Biochemist: The target is a GIY-YIG domain-containing protein from Alphaproteobacteria: MRTFEPTVYVLASHYRGRLYTGVTSDLMARIYQHRDETMQGYTSRRDIKRLVWFETHDDIEVAIAREKTIKRWPRQWKFNVIEEANPDWLDLAEPLGFPPLK

The starting antibody Fv, numbered sequentially along its heavy (HC) and light (LC) chains, is: VH: EVQLVQSGAEVKKPGASVKVSCKASGYTFTLYYMHWVRQAPGQGLEWIGGIWPLLGTPFYRRKFQGRVTMTADTSTSTVYMELSSLRSEDTAVYYCARTVFLRFTFFYWGQGTLVTVSS VL: DVQVTQSPSSLSASVGDRVTITCRSSESLYEKYGDNFLSWYLHKPGKAPQLLIYEASLRASGVPDRFSGSGSGTDFTLTISSLQPEDFATYYCQQSLGRVVTFGQGTKVEIK

Structure prediction before any mutation:
Amino acid sequence: MRTFEPTVYVLASHYRGRLYTGVTSDLMARIYQHRDETMQGYTSRRDIKRLVWFETHDDIEVAIAREKTIKRWPRQWKFNVIEEANPDWLDLAEPLGFPPLK
Amino acid sequence: EVQLVQSGAEVKKPGASVKVSCKASGYTFTLYYMHWVRQAPGQGLEWIGGIWPLLGTPFYRRKFQGRVTMTADTSTSTVYMELSSLRSEDTAVYYCARTVFLRFTFFYWGQGTLVTVSS
Amino acid sequence: DVQVTQSPSSLSASVGDRVTITCRSSESLYEKYGDNFLSWYLHKPGKAPQLLIYEASLRASGVPDRFSGSGSGTDFTLTISSLQPEDFATYYCQQSLGRVVTFGQGTKVEIK
Repeated sequence: MRTFEPTVYVLASHYRGRLYTGVTSDLMARIYQHRDETMQGYTSRRDIKRLVWFETHDDIEVAIAREKTIKRWPRQWKFNVIEEANPDWLDLAEPLGFPPLK
Repeated sequence: EVQLVQSGAEVKKPGASVKVSCKASGYTFTLYYMHWVRQAPGQGLEWIGGIWPLLGTPFYRRKFQGRVTMTADTSTSTVYMELSSLRSEDTAVYYCARTVFLRFTFFYWGQGTLVTVSS
Repeated sequence: DVQVTQSPSSLSASVGDRVTITCRSSESLYEKYGDNFLSWYLHKPGKAPQLLIYEASLRASGVPDRFSGSGSGTDFTLTISSLQPEDFATYYCQQSLGRVVTFGQGTKVEIK
């Protein structure tokens, strides 16, 4: 069962590819939304869906400020934090229980 | 209401091993790193290492590599730390601690487990 | 590894005093990742440590307003604006950079 957990997350197209930074109070629901939007064809780009990194916070306002900060980071800083936790850029949604991306 | 409940105190002889557990509740177990920090009598806090239950991959302070093993059991929301080849200087209170970042800020701590190593 | 050094090692103060503890990092915590990964903890004998401040200046939930953190890069400060009897404890700074955690040696605050 999911509780509200403020989270900053990063999606990637592939290893060191295009990145998307977001913030949510419910990571599982947000990943489901991203995948559902792809399955319904809301975007022609299925490639920015791999969950490669996330960071939880106690407070949604702190998470929002953090997300804005990370969005402005150089790509190399984003690579650095991703690779410290997830050096192989695995899709972290899979161990969270989501099926593999097609 | 995040809770981290550790196993009870242990008394061990030099050369033995000890395995301390930390059972988590009140949050999504796999989203957060779990770490171990100890304090020997009269000493400061000392970080041992941690594990991210989502990936199951531990990381250890270099000083402890070769003597420490950390594992996570997601079915019971429990993290274990085993320290082998115990010495008297391993006598300490051992804490598990959960982060709110993938980087290591410890918002929640277990109650502590006293491990005494005496000959 | 990044080293953090606290000052002073101990101090005595009266209830109501303003107390300042410093922490110095051997490397800039900001310049590698654009963030100050520096936290402050309170620790009393027989109790688990308690987080006070994270990211140099953010107060953890439930921590009283009298606690504040400041600084960036290599020099950081914890300030207790009006010391209370319950603030008798040992305080630790902690860096968390590159999957390595280092604690300062501690500052014991005694109330007189």

Structural biologist: All structures and binding effects here are a model's predictions, presumably reasonable but not measured.

Biochemist: The first candidate changes LC tyrosine 33 to arginine. The tyrosine touches target Asn80 and Val81 and hydrogen-bonds to Glu84. Better, worse or a tie?

Structural biologist: Predicted better, so it becomes the running best. Arginine lies against target Trp73, Trp77 and Val81 and forms a salt bridge with Glu84, while LC Lys32 gains contact with target Trp77. A long cation plausibly suits aromatic rings beside an acid.

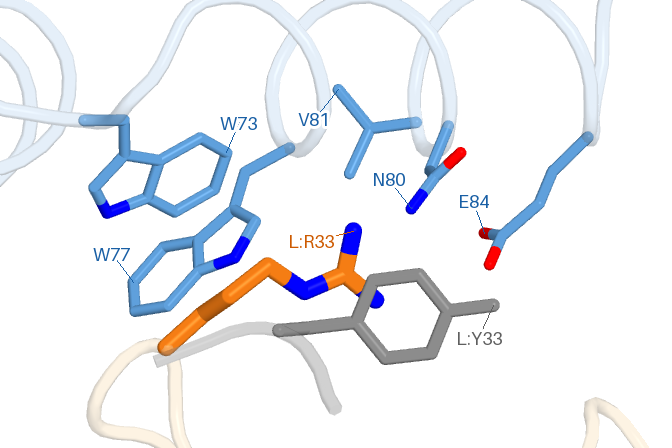
LC tyrosine 33 (gray) to arginine (orange), with target Trp73, Trp77 and Glu84 in blue. Throughout, dashed lines are the polar contacts of just the one model drawn; some don't hold up in repeat predictions, and the text doesn't count them.

Biochemist: Next come HC tryptophan 52 to arginine and phenylalanine 101 to glutamine. The tryptophan touches target Phe54 and Leu92, the phenylalanine Glu55. Is binding worse?

Structural biologist: No, it is predicted far better, and both are kept. HC Arg52 hydrogen-bonds to the target's Ala85 backbone, and HC Gln101 meets target Phe54. Polar groups may fit better here, but neither substitution is isolated.

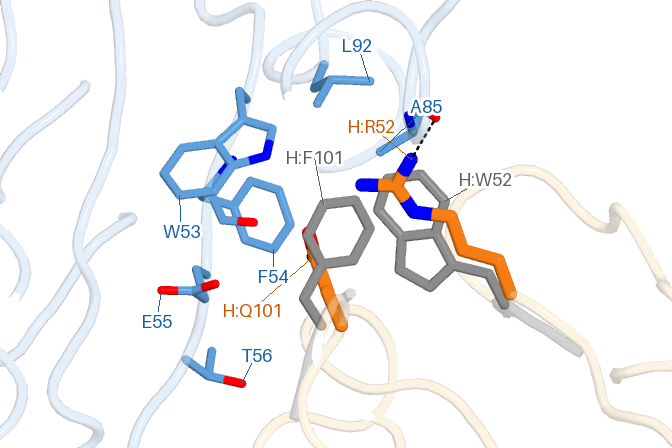
HC tryptophan 52 to arginine and phenylalanine 101 to glutamine, with target Phe54, Glu55 and Ala85.

Biochemist: Take HC leucine 31 to tryptophan and leucine 54 to asparagine, with LC lysine 32 to phenylalanine and arginine 33 to tyrosine. Both leucines touch target Phe54 and Leu96, both LC residues target Trp77. Would binding stay the same?

Structural biologist: No, predicted binding falls sharply. No reliable complex emerges, so contacts cannot explain why.

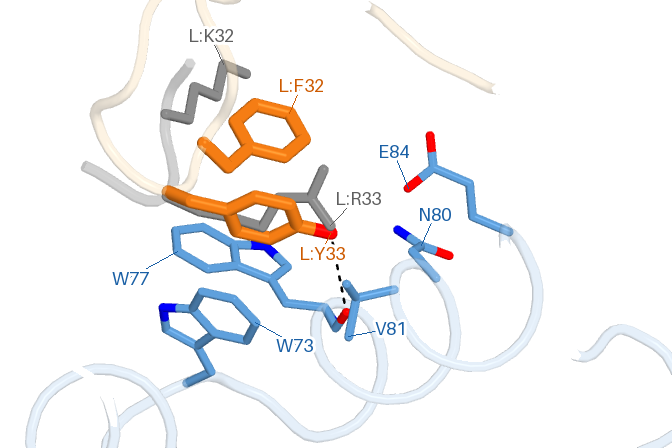
LC lysine 32 to phenylalanine and arginine 33 to tyrosine, with target Trp77 and Glu84.

Biochemist: HC arginine 103 to asparagine removes a positive charge near target Arg66. Stronger or weaker?

Structural biologist: Weaker, in the model. Asparagine finds no steady partner. HC Leu102 gains target Glu55, but HC Tyr32 loses target Glu5, so the cost may be indirect.

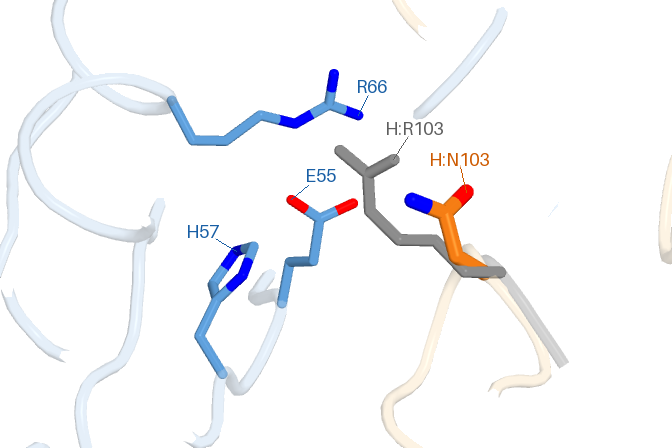
HC arginine 103 to asparagine, with target Glu55, His57 and Arg66.

Biochemist: How would you classify HC leucine 55 to isoleucine? The leucine rests on target Leu92.

Structural biologist: As reducing predicted affinity. Isoleucine touches target Pro95 instead, suggesting that shape matters for reaching Leu92.

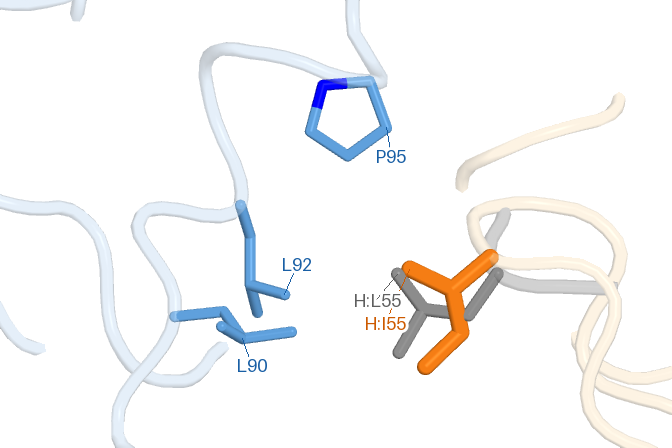
HC leucine 55 to isoleucine, with target Leu92 and Pro95.

Biochemist: Now HC leucine 31 to phenylalanine and glutamine 101 to arginine. Both old residues touch target Phe54, the leucine also Leu96. Better, worse or a tie?

Structural biologist: Predicted better, and both carry forward. HC Phe31 adds target Glu5, Leu27, Met28 and Thr56, perhaps filling the patch more fully. HC Arg101 touches target Glu55 and His57, though near positive Arg66, and HC Arg103 gains a salt bridge to target Glu84. Either substitution could be responsible.

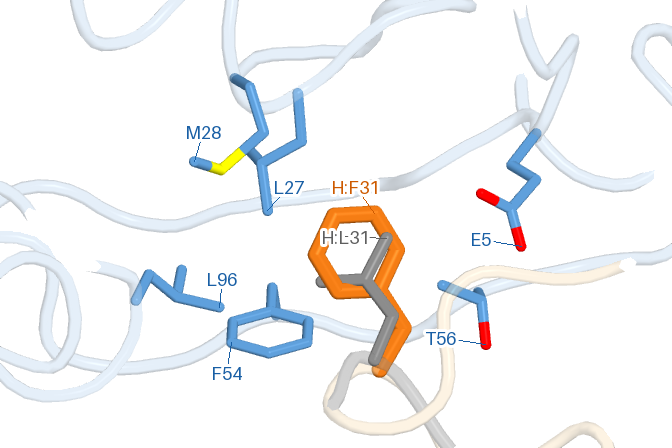
HC leucine 31 to phenylalanine, with target Leu27, Phe54 and Leu96.

Biochemist: Consider HC arginine 52 to tyrosine, arginine 101 to glutamine and arginine 103 to threonine, plus LC arginine 33 to tyrosine. Their respective target partners include Ala85, Glu55, Glu84 and Trp77. Is this worse than the running best?

Structural biologist: Yes, predicted binding is worse. HC Tyr52 touches target Ala85 without the hydrogen bond, HC Thr103 lacks the salt bridge, and HC Tyr32 loses its bond to target Glu5. Those losses may outweigh gains such as LC Tyr33 reaching target Val81.

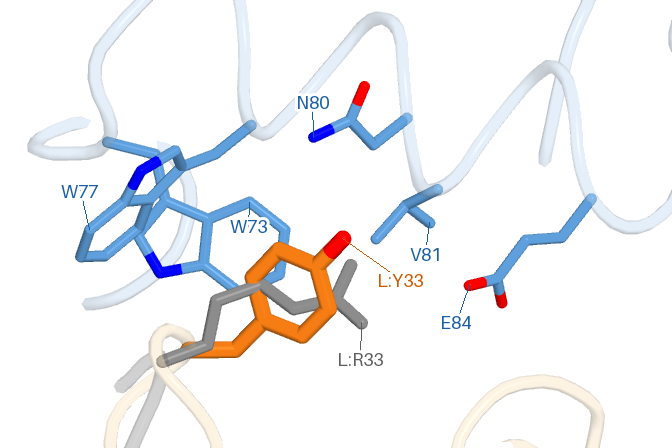
LC arginine 33 to tyrosine, with target Trp73, Trp77 and Val81.

Biochemist: HC Tyr32 hydrogen-bonds to target Glu5, and HC Leu55 touches target Leu92. With tyrosine 32 to methionine and leucine 55 to asparagine, would binding hold steady?

Structural biologist: No, it is expected to drop greatly. Methionine touches only target Thr56, asparagine has no stable contact, and HC Phe31 loses target Glu5 and Met28. Two patches probably loosen together.

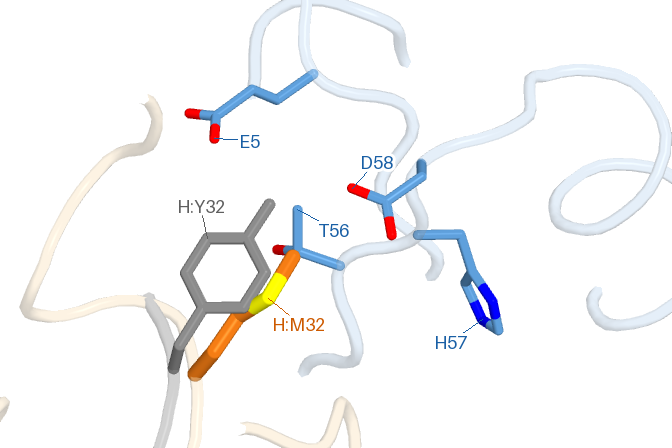
HC tyrosine 32 to methionine, with target Glu5 and Thr56.

Biochemist: What about HC leucine 54 to arginine and valine 100 to asparagine? The leucine sits among target Phe54, Leu92, Pro95 and Leu96, the valine against His57. Stronger or weaker?

Structural biologist: Predicted much weaker, with no dependable binding geometry. A charge in that hydrophobic patch is a plausible cause, though the asparagine may contribute.

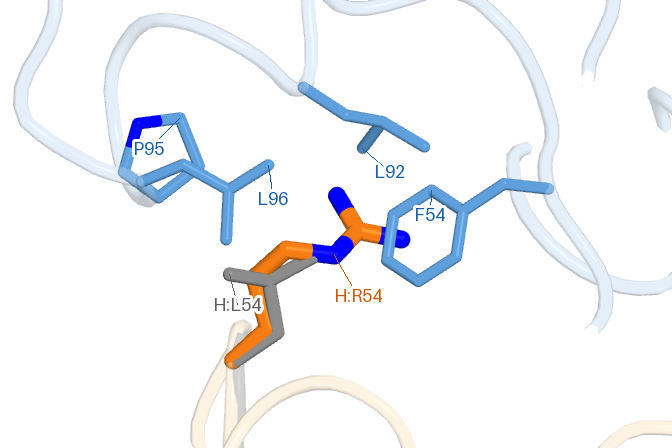
HC leucine 54 to arginine, overlaid on the earlier design's pose, with target Phe54, Leu92, Pro95 and Leu96.

Biochemist: Classify HC phenylalanine 31 to leucine, arginine 52 to tryptophan and arginine 103 to glutamine, with LC arginine 33 to tyrosine. The old residues engage the target's Phe54 patch, Ala85, Glu84 and Trp77, respectively.

Structural biologist: Strongly affinity-reducing, by prediction. HC Leu31 covers less surface, HC Trp52 trades the backbone bond for target Phe54 and Leu92, and HC Gln103 has no lasting partner. LC Tyr33 adds target Val81, apparently too little to compensate.

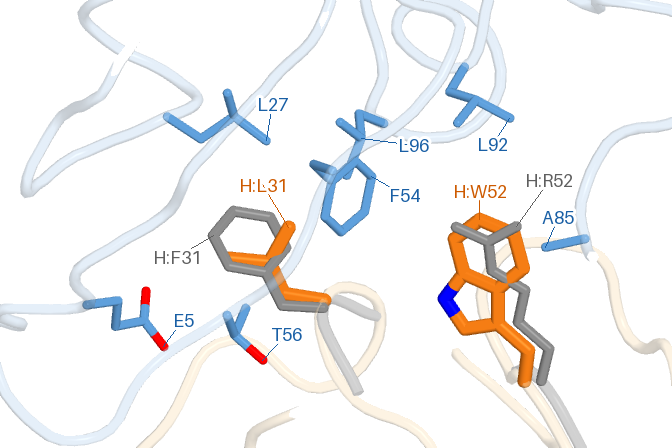
HC phenylalanine 31 to leucine and arginine 52 to tryptophan, with target Phe54, Ala85 and Leu92.

Biochemist: Next are HC tyrosine 32 to phenylalanine and tyrosine 108 to phenylalanine, with LC arginine 33 to asparagine and arginine 99 to tryptophan. In order, the originals bond to target Glu5, graze Asp58, touch Trp73 and Trp77, and bond to Glu84's backbone. Better, worse or a tie?

Structural biologist: Computed to be worse. LC Asn33 and Trp99 hydrogen-bond to target Trp77 and Glu84, respectively, but HC Phe31 and Phe32 both lose target Glu5. The missing hydroxyl at HC 32 may be part of the cost.

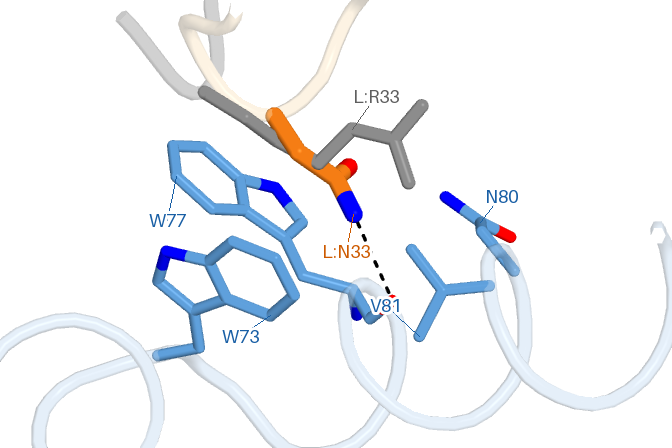
LC arginine 33 to asparagine, with target Trp73 and Trp77.

Biochemist: This candidate has HC threonine 28 to lysine, tyrosine 32 to asparagine, tyrosine 33 to valine and leucine 54 to methionine. The first two originals hydrogen-bond to target Glu5, the third brushes Ala85, and the leucine occupies the Phe54 patch. Is it worse?

Structural biologist: Yes, far worse in the prediction. The antibody cannot be placed reliably, which leaves the cause unresolved.

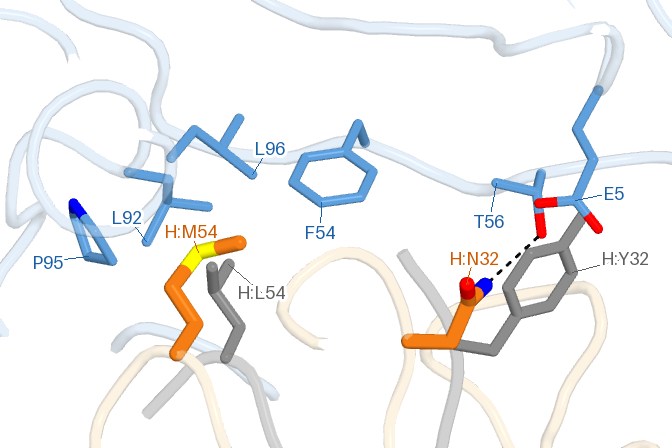
HC leucine 54 to methionine and tyrosine 32 to asparagine, with target Glu5, Phe54 and Leu92.

Biochemist: Suppose the only differences are HC tyrosine 27 to glutamate and leucine 54 to valine. The tyrosine skims target Glu5, and the leucine fills that same patch. Is binding unchanged?

Structural biologist: No, modelled binding decreases steeply, again without a trustworthy complex. Valine may be too short, or glutamate may repel target Glu5.

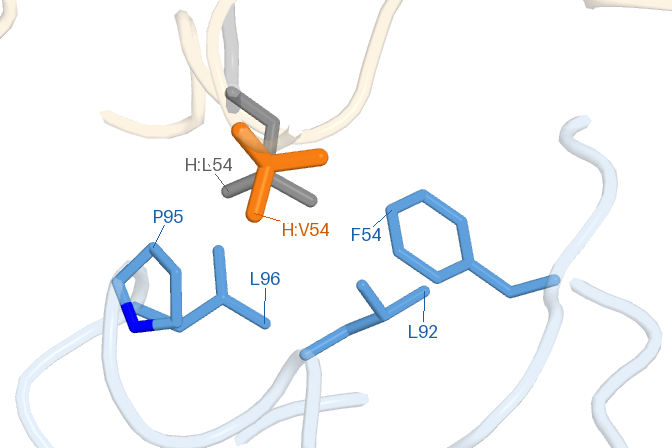
HC leucine 54 to valine, with target Phe54, Leu92, Pro95 and Leu96.

Biochemist: And HC leucine 55 to methionine with LC arginine 99 to valine? The leucine contacts target Leu92, and the arginine bonds to Glu84's backbone. Stronger or weaker?

Structural biologist: Predicted weaker. Methionine, like isoleucine, shifts to target Pro95, and valine makes no persistent contact. Either loss could matter.

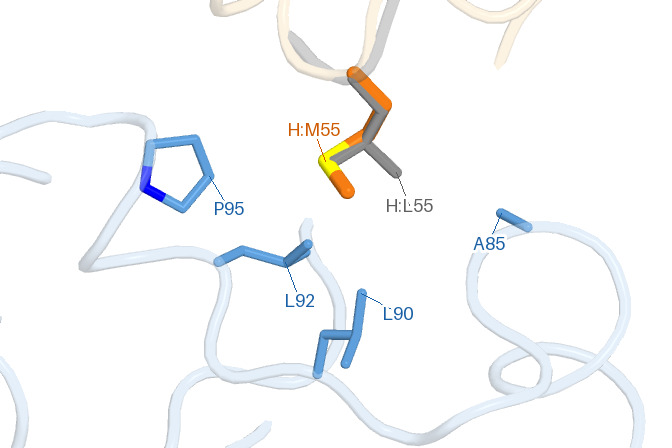
HC leucine 55 to methionine, with target Leu92 and Pro95.

Biochemist: Classify HC arginine 101 to glutamine and arginine 103 to threonine, with LC arginine 33 to tyrosine and aspartate 35 to isoleucine. In order, the originals touch target Glu55 and His57, pair with Glu84, lean on Trp73 and Trp77, and scarcely reach Arg66.

Structural biologist: Predicted affinity-enhancing, making it the running best. LC Ile35 packs against target Arg66 and Thr69, while LC Tyr33 spreads across both tryptophans and hydrogen-bonds to target Trp73, Val81 and Glu84. HC Gln101 touches target Trp53 and Glu55, HC Leu102's backbone bonds to that glutamate, and HC Thr103 makes only glancing contact.

Three of these substitutions also appear in the weaker candidate carrying HC Tyr52. That suggests their success depends on adding LC Ile35, keeping HC Arg52, or both.

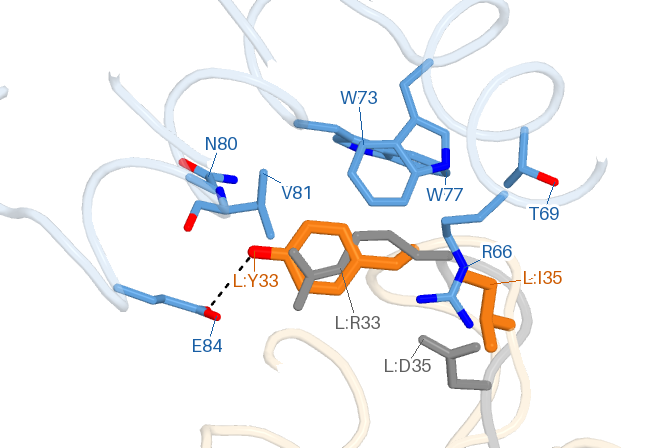
LC arginine 33 to tyrosine and aspartate 35 to isoleucine, with target Arg66, Thr69, Trp73 and Glu84.

Biochemist: HC glutamine 101 to asparagine shortens the side chain touching target Trp53 and Glu55. Better, worse or a tie?

Structural biologist: A predicted tie, so glutamine stays. Asparagine keeps both contacts, which may be why, and an added hydrogen bond to the target's Phe54 backbone brings no clear benefit.

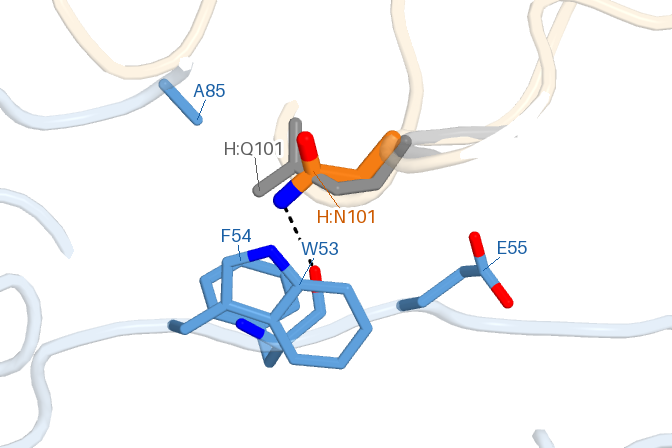
HC glutamine 101 to asparagine, with target Trp53, Phe54 and Glu55.

Biochemist: LC lysine 32 to aspartate reverses a charge now paired with target Glu84. Is that worse?

Structural biologist: No, predicted binding is about the same, and lysine stays. The salt bridge disappears, as does LC Arg99's bond to the target's Glu84 backbone. The contacts do not explain this tolerance.

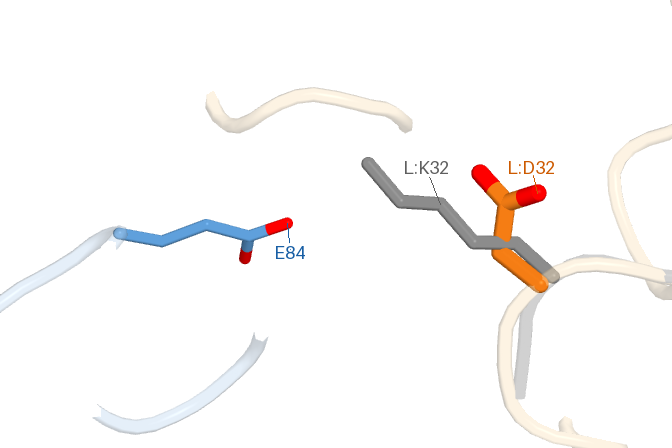
LC lysine 32 to aspartate, with target Glu84.

Biochemist: With LC lysine 32 to serine replacing that same partner of target Glu84, would binding remain the same?

Structural biologist: Yes, roughly, in the model, so the running best stands. Serine only brushes target Trp77, and the same two bonds vanish, suggesting they add little overall.

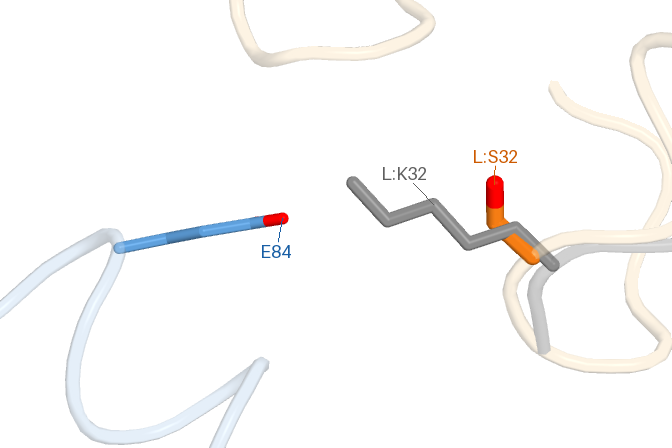
LC lysine 32 to serine, with target Glu84.

Biochemist: Which design ranks highest overall?

Structural biologist: The one differing from the start by HC Phe31, Arg52, Gln101 and Thr103, and LC Ile35. It has a confidently modelled interface and is predicted to bind far better than the start: VH: EVQLVQSGAEVKKPGASVKVSCKASGYTFTFYYMHWVRQAPGQGLEWIGGIRPLLGTPFYRRKFQGRVTMTADTSTSTVYMELSSLRSEDTAVYYCARTVQLTFTFFYWGQGTLVTVSS VL: DVQVTQSPSSLSASVGDRVTITCRSSESLYEKYGINFLSWYLHKPGKAPQLLIYEASLRASGVPDRFSGSGSGTDFTLTISSLQPEDFATYYCQQSLGRVVTFGQGTKVEIK

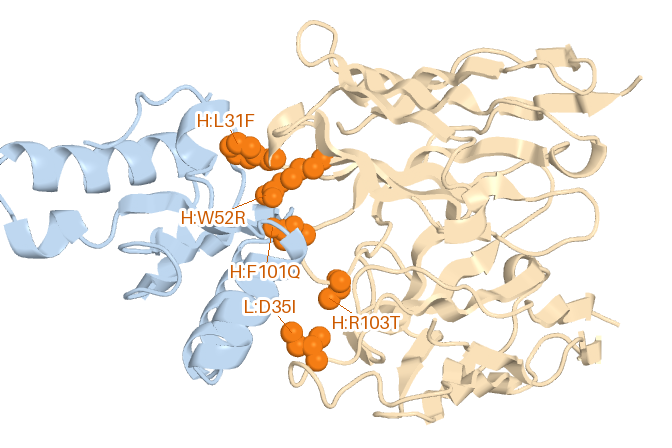
The final complex, with the target pale blue, the binder pale orange and side chains that differ from the start as orange spheres.

Biochemist: What does this target want from a binder?

Structural biologist: The predictions favor hydrophobic cover around target Phe54, Leu92 and Leu96, from phenylalanine at HC 31 and leucines at HC 54 and 55. Around that they favor hydrogen bonds from HC Thr28 to target Glu5, HC Arg52 to the target's Ala85 backbone, and HC Leu102's backbone to target Glu55. LC Tyr33 covers target Trp73, Trp77 and Glu84 when accompanied by nonpolar LC Ile35, although arginine does better at LC 33 in the starting context. Either amide suits HC 101, and LC 32 tolerates aspartate or serine.

They argue against replacing HC Leu55, even conservatively. Candidates that give up HC Tyr32, Arg52 or Leu54 also rank lower, though always with other substitutions present, so those are best left alone too.